Target, an Hpt domain-containing protein from Neglectibacter: MDLKSCYTAFGGDYEEVLGRLYSEKLVKKFLLKFLEDKSFEAMVQAWKEGNGEEAFRMAHTLKGVCQNLGIARLGASGAKLSDLFRGGTIPPESGAVIAAAEEEYAQTRQAIETYRAETENL

Starting binder, a nanobody: QVQLQESGGGLVQAGGSLRLSCTASGRTSSIGFSGWFRQAPGKDREFVAAILLVLGWTDNAGSVKGRFTISRDNAKNTVYLQMNSLKPEDTAVYYCAAFKPAYDYSDGYYQYWGQGTQVTVSS

Co-folded model of the target and the binder:
């Protein structure tokens, strides 16, 4: 799996991020750090606890990380959740959006983990 | 528009230290990444270090790993490059750069570059 195929697998925008950031090497280095990011998990936990203010902060952080790294599909869900939680609210429709985002997040992590494993062995 | 101002360059003996600063002005909320690049005479510009501003994640080029550290002060809109154990081969013009996140169309640019600051390491 090359970097472009990794981006395709998680619904990312490879050409956009490569054109915006300096080099593919920089894109790769920071994409791999996404596996260490806890914003998604913290957002879901805050949502479960009814903490709309923390849910907003974490959704907004997730949106920002994804927009910087070209993680377009998950980033769109992050933006939607950020808007839903704005002002500390937790609207009833949040659960459905969270469920879709959980699937997208799992797909994103799986693609990046596969890419890392194959890259580290080469 | 974002404008970047470097400072802190100069002449230093091998083994010495310098700290470069890059202060951003203008619409600084649109910056996603900041970084340092360098160009020695007759060579291509090369990556030195970068920081993802939203989370403070950093990365350094292998050639400066363990010697250079990028950091930030968000209150001052400033990014730093601490350069330790300097070698003559570190001699270059050092450029600060900033990169926008996706979908920021505020001025038609997605990269901003400073004017550069000279670092000279004598043996």
């Amino acid at each position: 799996m090359d970097l472009k195929s990794c981006y395709t697998a998680f619904g990312g925008d490879y050409e956009e991020v490569l054109g915006r950031l300096y080099s593919e090497k920089l894109v790769k280095k920071f994409l791999l750090k996404f596996l260490e990011d806890k914003s998604f998990e913290a957002m879901v936990q805050a949502w479960k606890e009814g903490n709309g203010e923390e849910a907003f902060r974490m959704a907004h952080t997730l949106k920002g990380v994804c927009q910087n790294l070209g993680i377009a599909r998950l980033g769109a869900s992050g933006a939607k959740l950020s808007d839903l939680f704005r002002g500390g609210t937790i609207p009833p429709e949040s659960g459905a959006v969270i469920a879709a985002a959980e699937e997208e997040y799992a797909q994103t992590r799986q693609a990046i983990e596969t890419y890392r494993a194959e890259t580290e062995n080469l | 528009q974002v404008q970047l101002q470097e400072s802190g360059g100069g002449l230093v003996q091998a083994g010495g230290s310098l700290r470069l600063s890059c202060t951003a002005s203008g619409r600084t909320s649109s910056i996603g990444f900041s970084g340092w690049f360098r160009q020695a005479p007759g060579k291509d510009r090369e990556f030195v270090a970068a920081i993802l501003l939203v989370l403070g994640w950093t990365d350094n080029a292998g050639s400066v790993k363990g010697r250079f550290t990028i950091s930030r002060d968000n209150a001052k809109n400033t990014v730093y490059l601490q350069m330790n154990s300097l070698k003559p081969e570190d001699t270059a013009v050092y450029y600060c750069a900033a990169f926008k996140p996706a979908y920021d169309y505020s001025d038609g640019y997605y990269q901003y570059w400073g004017q550069g600051t000279q670092v000279t390491v004598s043996s």

The site is mostly helical. Target Leu21, Tyr22, Leu26, Phe30, Phe34 and Val65 offer hydrophobic surface, alongside charged or polar Glu16, Arg20, Lys29, Lys33, Asp37, Gln67 and Asn68. The nanobody meets it with framework residues and all three binding loops, CDR1 to CDR3.

Nothing here has been assayed: structures and effects on binding are all model predictions. Numbering is sequential along each chain, not by an antibody scheme. Each trial alters the parent, meaning the best binder so far.

## Trial 1: position 57

Does changing Trp57 to Leu make this binder stickier to the target?

Result: No, it is predicted to be far less sticky, and Trp57 stays. This CDR2 tryptophan lies against target Phe30, Lys33, Phe34, Asp37 and Val65. Leucine reaches only Lys33, apparently too small to cover the patch.

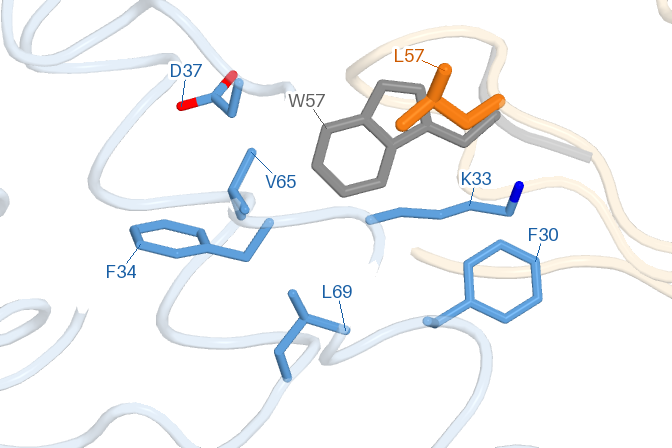
Trp57 to Leu, with the old side chain gray, the new one orange, and target Phe30, Lys33, Phe34, Asp37 and Val65 blue. Only one of the repeated predictions is pictured each time, with dashes for its possible hydrogen bonds; the description keeps to bonds found in a majority of the models.

## Trial 2: position 100

Were the binder to carry Lys100 to Trp, how would it fare against the parent?

Result: Likely far worse, so Lys100 remains. Its backbone, in CDR3, hydrogen-bonds to target Arg20. Tryptophan finds no lasting contact, and the binder shifts, losing contacts with target Tyr22, Leu26 and Phe30. The bulky ring may disturb the loop's shape.

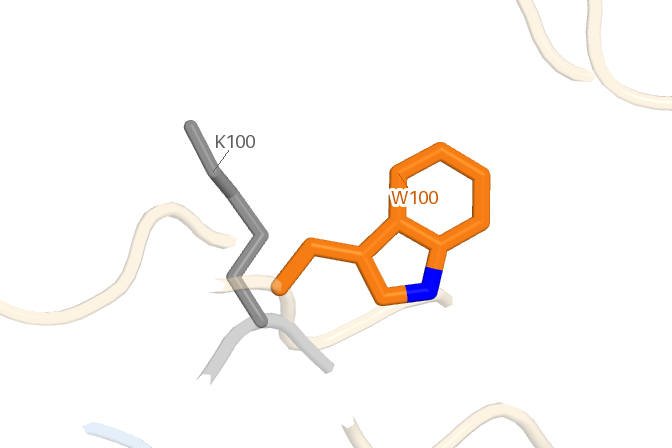
Lys100 to Trp, with no target residue near enough to draw.

## Trial 3: position 32

Assuming the Gly32 to Ser variant were built, would it beat the parent at binding?

Result: Probably not; it is predicted to fall far short and is dropped. This CDR1 glycine only grazes target Asn68. With serine, the binder cannot be placed reliably, so contacts offer no explanation. Perhaps the loop lacks room for a side chain.

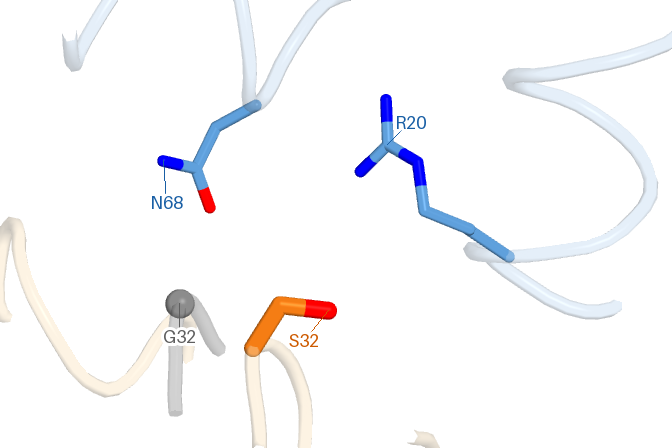
Gly32 to Ser, near target Arg20 and Asn68.

## Trial 4: position 110

Does the Tyr110 to Lys variant bind less or more avidly than the parent?

Result: More avidly, by prediction, and it becomes the parent. Both side chains rest against target Arg20, but binder Tyr105 now also meets Arg20 and hydrogen-bonds to target Glu16. The benefit may be indirect, with flexible lysine letting CDR3 settle closer.

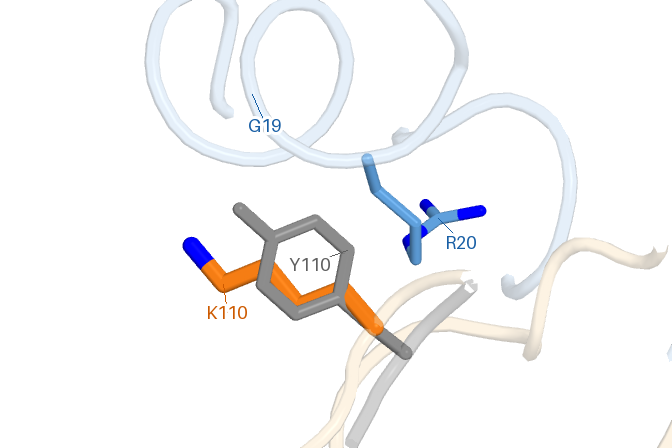
Tyr110 to Lys, beside target Gly19 and Arg20.

## Trial 5: positions 55, 101 and 102

Do Leu55 to Lys, Pro101 to Lys and Ala102 to Val make the binder stickier?

Result: No, it is modelled as about equally sticky, and the parent stands. Binder Lys55 forms a salt bridge with target Asp37, and the Lys101 backbone bonds to target Arg20. Val102 reaches target Glu16 and Val17 but gives up alanine's backbone bond to target Gln67, while binder Lys100 loses its bond to Arg20. Gains and losses may cancel.

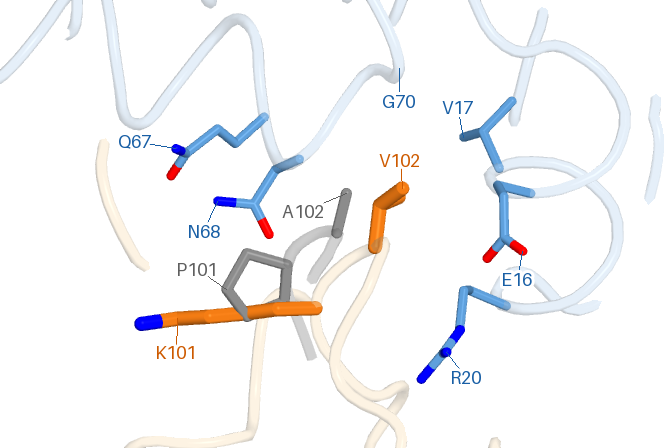
Ala102 to Val and Pro101 to Lys, with target Glu16, Val17, Arg20, Gln67 and Asn68.

## Trial 6: positions 55, 101 and 102

With Leu55 to Lys, Pro101 to Arg and Ala102 to Val, how would the binder fare?

Result: Likely on par with the parent, which is kept. The bridge to target Asp37 again appears and the bond to target Gln67 again goes. Binder Arg101 bonds to target Arg20 through its backbone, which may explain why it behaves like lysine.

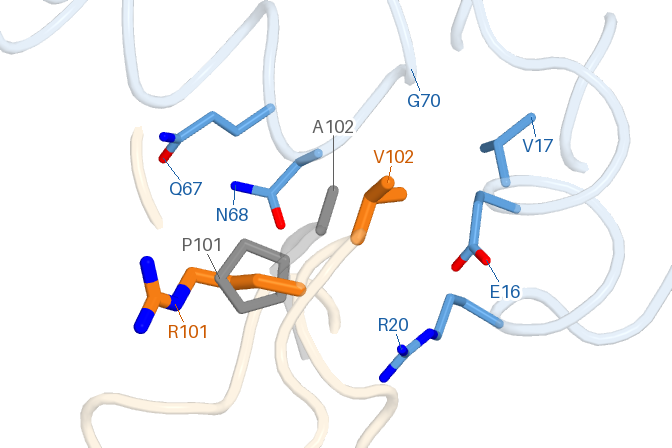
Ala102 to Val and Pro101 to Arg, with target Glu16, Val17, Arg20, Gln67 and Asn68.

## Trial 7: position 54

If built, would the Val54 to Leu variant outbind the parent?

Result: Most likely, yes, and this predicted gain is carried forward. Valine only skims target Thr61 and Val65, whereas leucine settles against target Thr61 and Gly64. Its extra carbon plausibly reaches helix surface that the glycine leaves exposed, outweighing the lost contact between binder Leu52 and target Phe30.

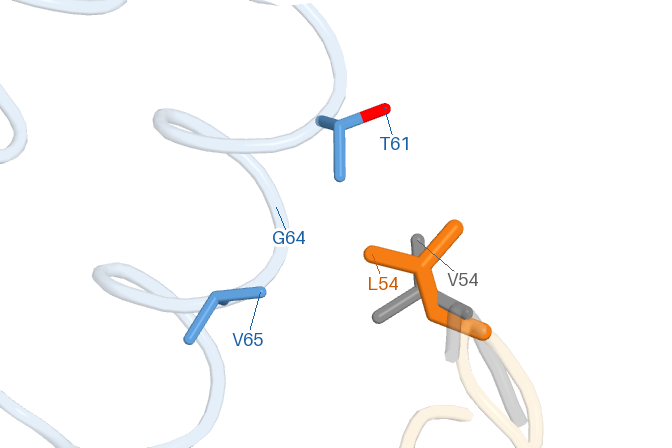
Val54 to Leu, beside target Thr61, Gly64 and Val65.

## Trial 8: positions 55, 101 and 102

With Leu55 to Lys, Pro101 to Lys and Ala102 to Tyr, does the nanobody bind less or more avidly?

Result: More avidly, as computed, and all three changes enter the parent. Lys55 pairs with target Asp37 while still touching target Val65. The backbones of binder Lys101 and Tyr103 bond to target Arg20 and Glu16, respectively. Tyr102 makes only glancing contact, and binder Asp59 loses its bridge to target Lys29. No single change can take the credit: both Tyr102 and the inherited Leu54 distinguish this variant from trial 5.

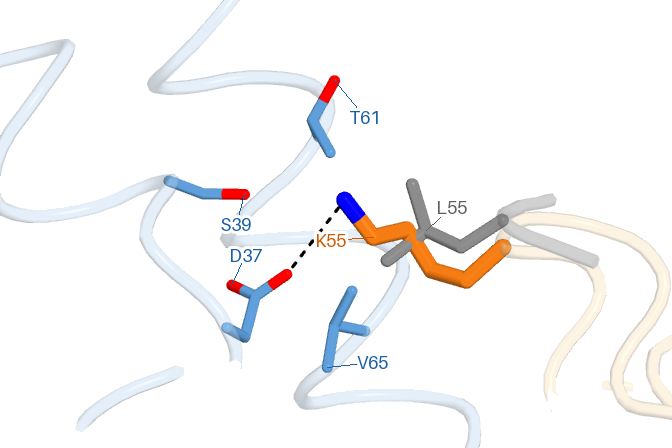
Leu55 to Lys, with target Asp37, Ser39, Thr61 and Val65.

## Trial 9: position 101

Does changing Lys101 to Asn make the binder stickier?

Result: No, it is predicted to be about equally sticky, so Lys101 stays. The backbone bond to target Arg20 fades, while binder Lys110 picks up contact with that arginine. Neither the bond nor the positive charge seems essential.

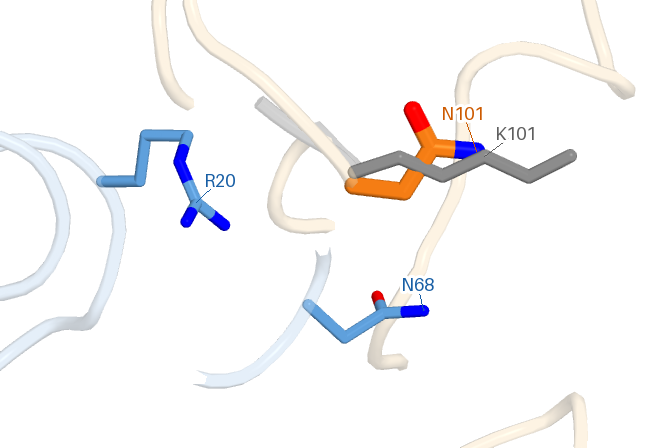
Lys101 to Asn, near target Arg20 and Asn68.

## Trial 10: position 59

Were the binder to carry Asp59 to Glu, how would it compare?

Result: Likely level with the parent, and Asp59 is retained. The longer glutamate keeps contact with target Lys29 and Phe30 and adds salt bridges to target Lys29 and Lys33. Such pairs may barely repay the cost of shedding water and ordering flexible side chains.

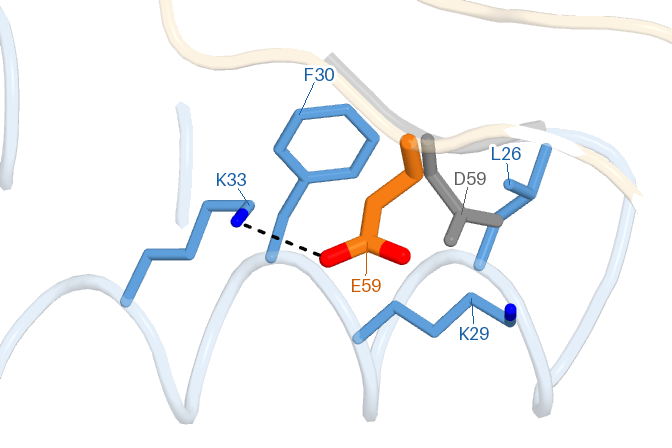
Asp59 to Glu, with target Leu26, Lys29, Phe30 and Lys33.

## Trial 11: position 99

Assuming the Phe99 to Gln variant were made, would it beat the parent?

Result: Probably not; it is expected to bind less well and is set aside. The CDR3 phenylalanine lies against target Leu21 and Tyr22. Glutamine keeps Leu21 and bonds to the backbone of target Arg20, but loses Tyr22. The hydrogen bond seems a poor trade for aromatic packing.

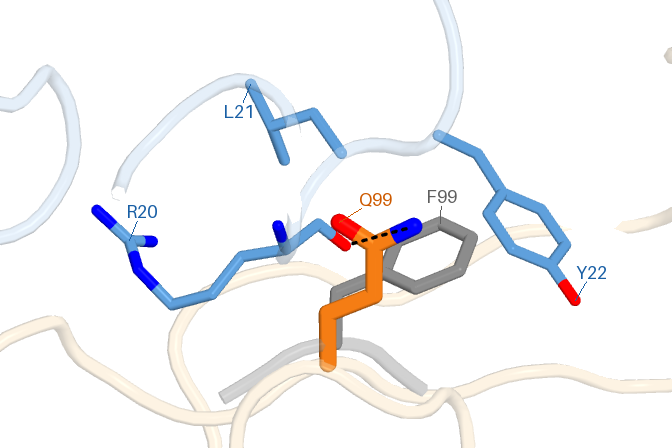
Phe99 to Gln, beside target Arg20, Leu21 and Tyr22.

## Trial 12: positions 32, 100 and 101

Do Gly32 to Thr, Lys100 to Gln and Lys101 to Gln make binding less or more avid?

Result: Far less avid, in the model, and none is kept. Thr32 presses on target Asn68 and Gln101 bonds to target Gln67, but both former lysine positions lose their backbone bonds to target Arg20. Binder Phe33, Phe47 and Ala50 also lose contacts. Trial 3 makes position 32 a suspect, though its effect is not isolated here.

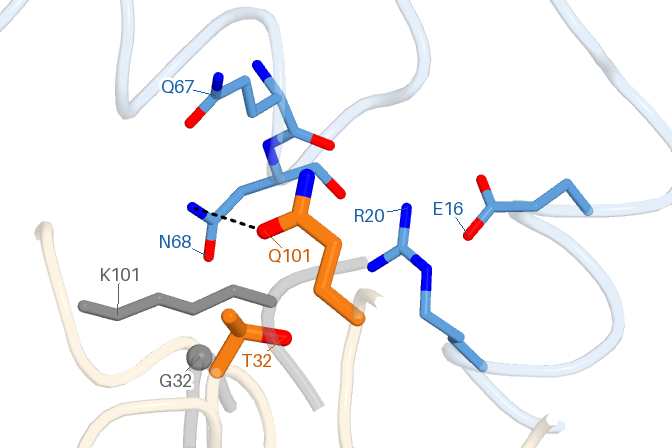
Lys101 to Gln and Gly32 to Thr, with target Glu16, Arg20, Gln67 and Asn68.

## Trial 13: positions 99, 101 and 102

Do Phe99 to Tyr, Lys101 to Glu and Tyr102 to Asn make the binder stickier?

Result: No, it is predicted to be less sticky, and the parent holds. Tyr99 still meets target Leu21 and Tyr22, and Asn102 stays peripheral. Glu101 loses the backbone bond to target Arg20, but asparagine lost it without penalty, so contacts leave the decline unexplained. The new negative charge or the added hydroxyl could contribute.

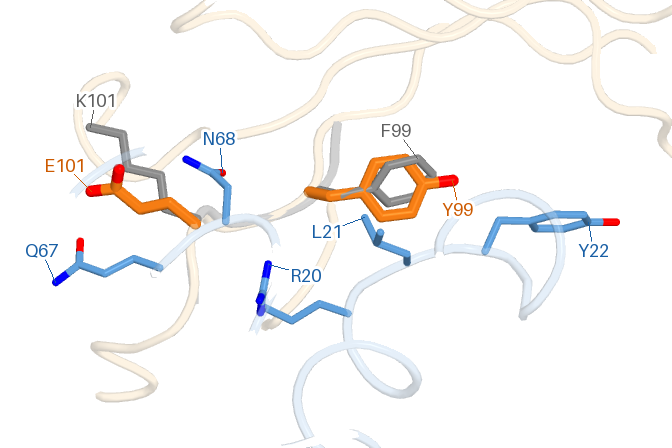
Phe99 to Tyr and Lys101 to Glu, with target Arg20, Leu21, Tyr22, Gln67 and Asn68.

## Trial 14: position 102

How would the binder fare with Tyr102 to Asn alone?

Result: Likely on par with the parent, which keeps Tyr102. Either residue merely brushes target Glu16 and Arg20. The ring appears dispensable, pointing to the other changes, or their combination, for the decline in trial 13.

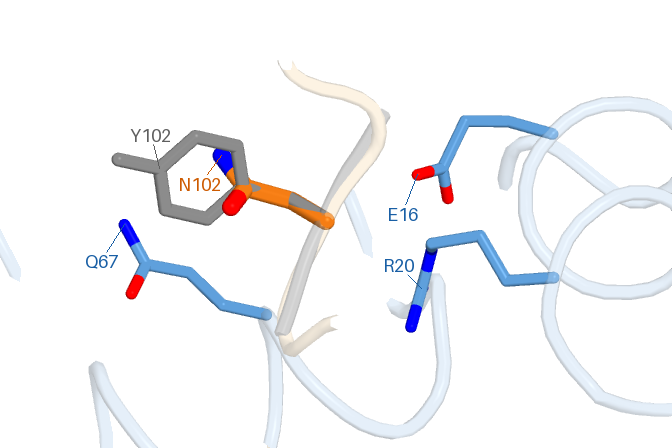
Tyr102 to Asn, near target Glu16, Arg20 and Gln67.

## Trial 15: positions 51, 101 and 103

Would a variant with Ile51 to Ser, Lys101 to Gln and Tyr103 to Asn beat the parent?

Result: Probably not; they are predicted to be about even, and the parent is unchanged. Binder position 51 hardly reaches target Phe30 either way. Gln101 and Asn103 preserve the backbone bonds to target Arg20 and Glu16, which may explain the tolerance. Added bonds, including one from Gln101 to target Asn68, bring no evident advantage.

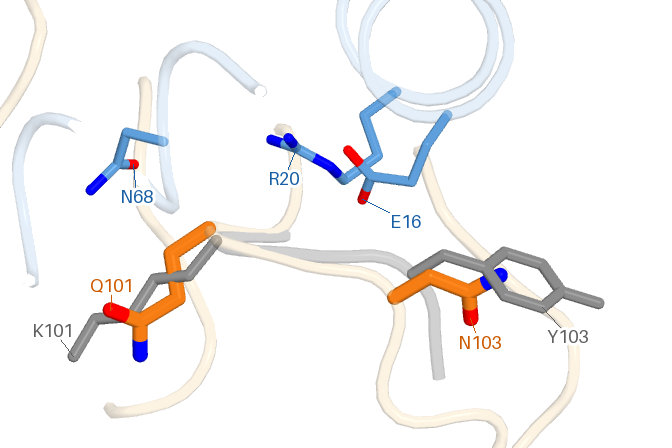
Lys101 to Gln and Tyr103 to Asn, with target Glu16, Arg20 and Asn68.

## What does this target want?

The best design comes from trial 8 and is predicted to bind far better than the start. It carries Val54 to Leu, Leu55 to Lys, Pro101 to Lys, Ala102 to Tyr and Tyr110 to Lys.

Its sequence: QVQLQESGGGLVQAGGSLRLSCTASGRTSSIGFSGWFRQAPGKDREFVAAILLLKGWTDNAGSVKGRFTISRDNAKNTVYLQMNSLKPEDTAVYYCAAFKKYYDYSDGYKQYWGQGTQVTVSS

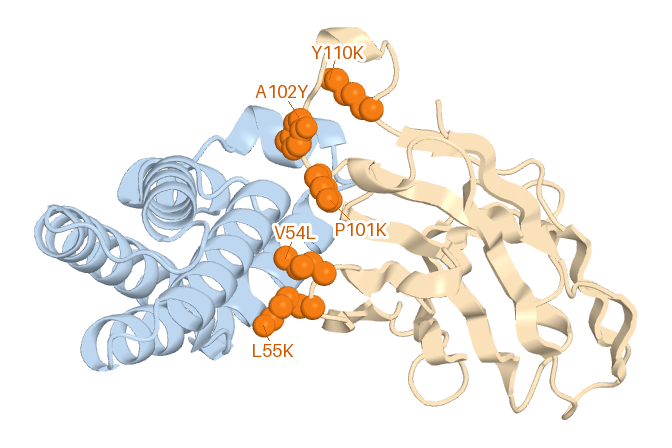
The final complex, with the target pale blue, the binder pale orange and the changed side chains as orange spheres.

The predictions favor a broad hydrophobic interface. Binder Trp57 covers the patch around target Phe30, supported by binder Phe33 and Leu52, while binder Phe99, Phe37 and Trp113 gather on target Tyr22. At the edges, they favor leucine at 54, lysine at 110 and, as part of a combination, Lys55 facing target Asp37. CDR3 bonds to target Glu16 and Arg20 largely through its backbone, and binder positions 101 to 103 tolerate some variety.

The predictions argue against shrinking Trp57 to leucine, making Phe99 polar, or replacing Gly32 or Lys100. They also caution against relying on extra salt bridges or hydrogen bonds, especially at the expense of aromatic packing.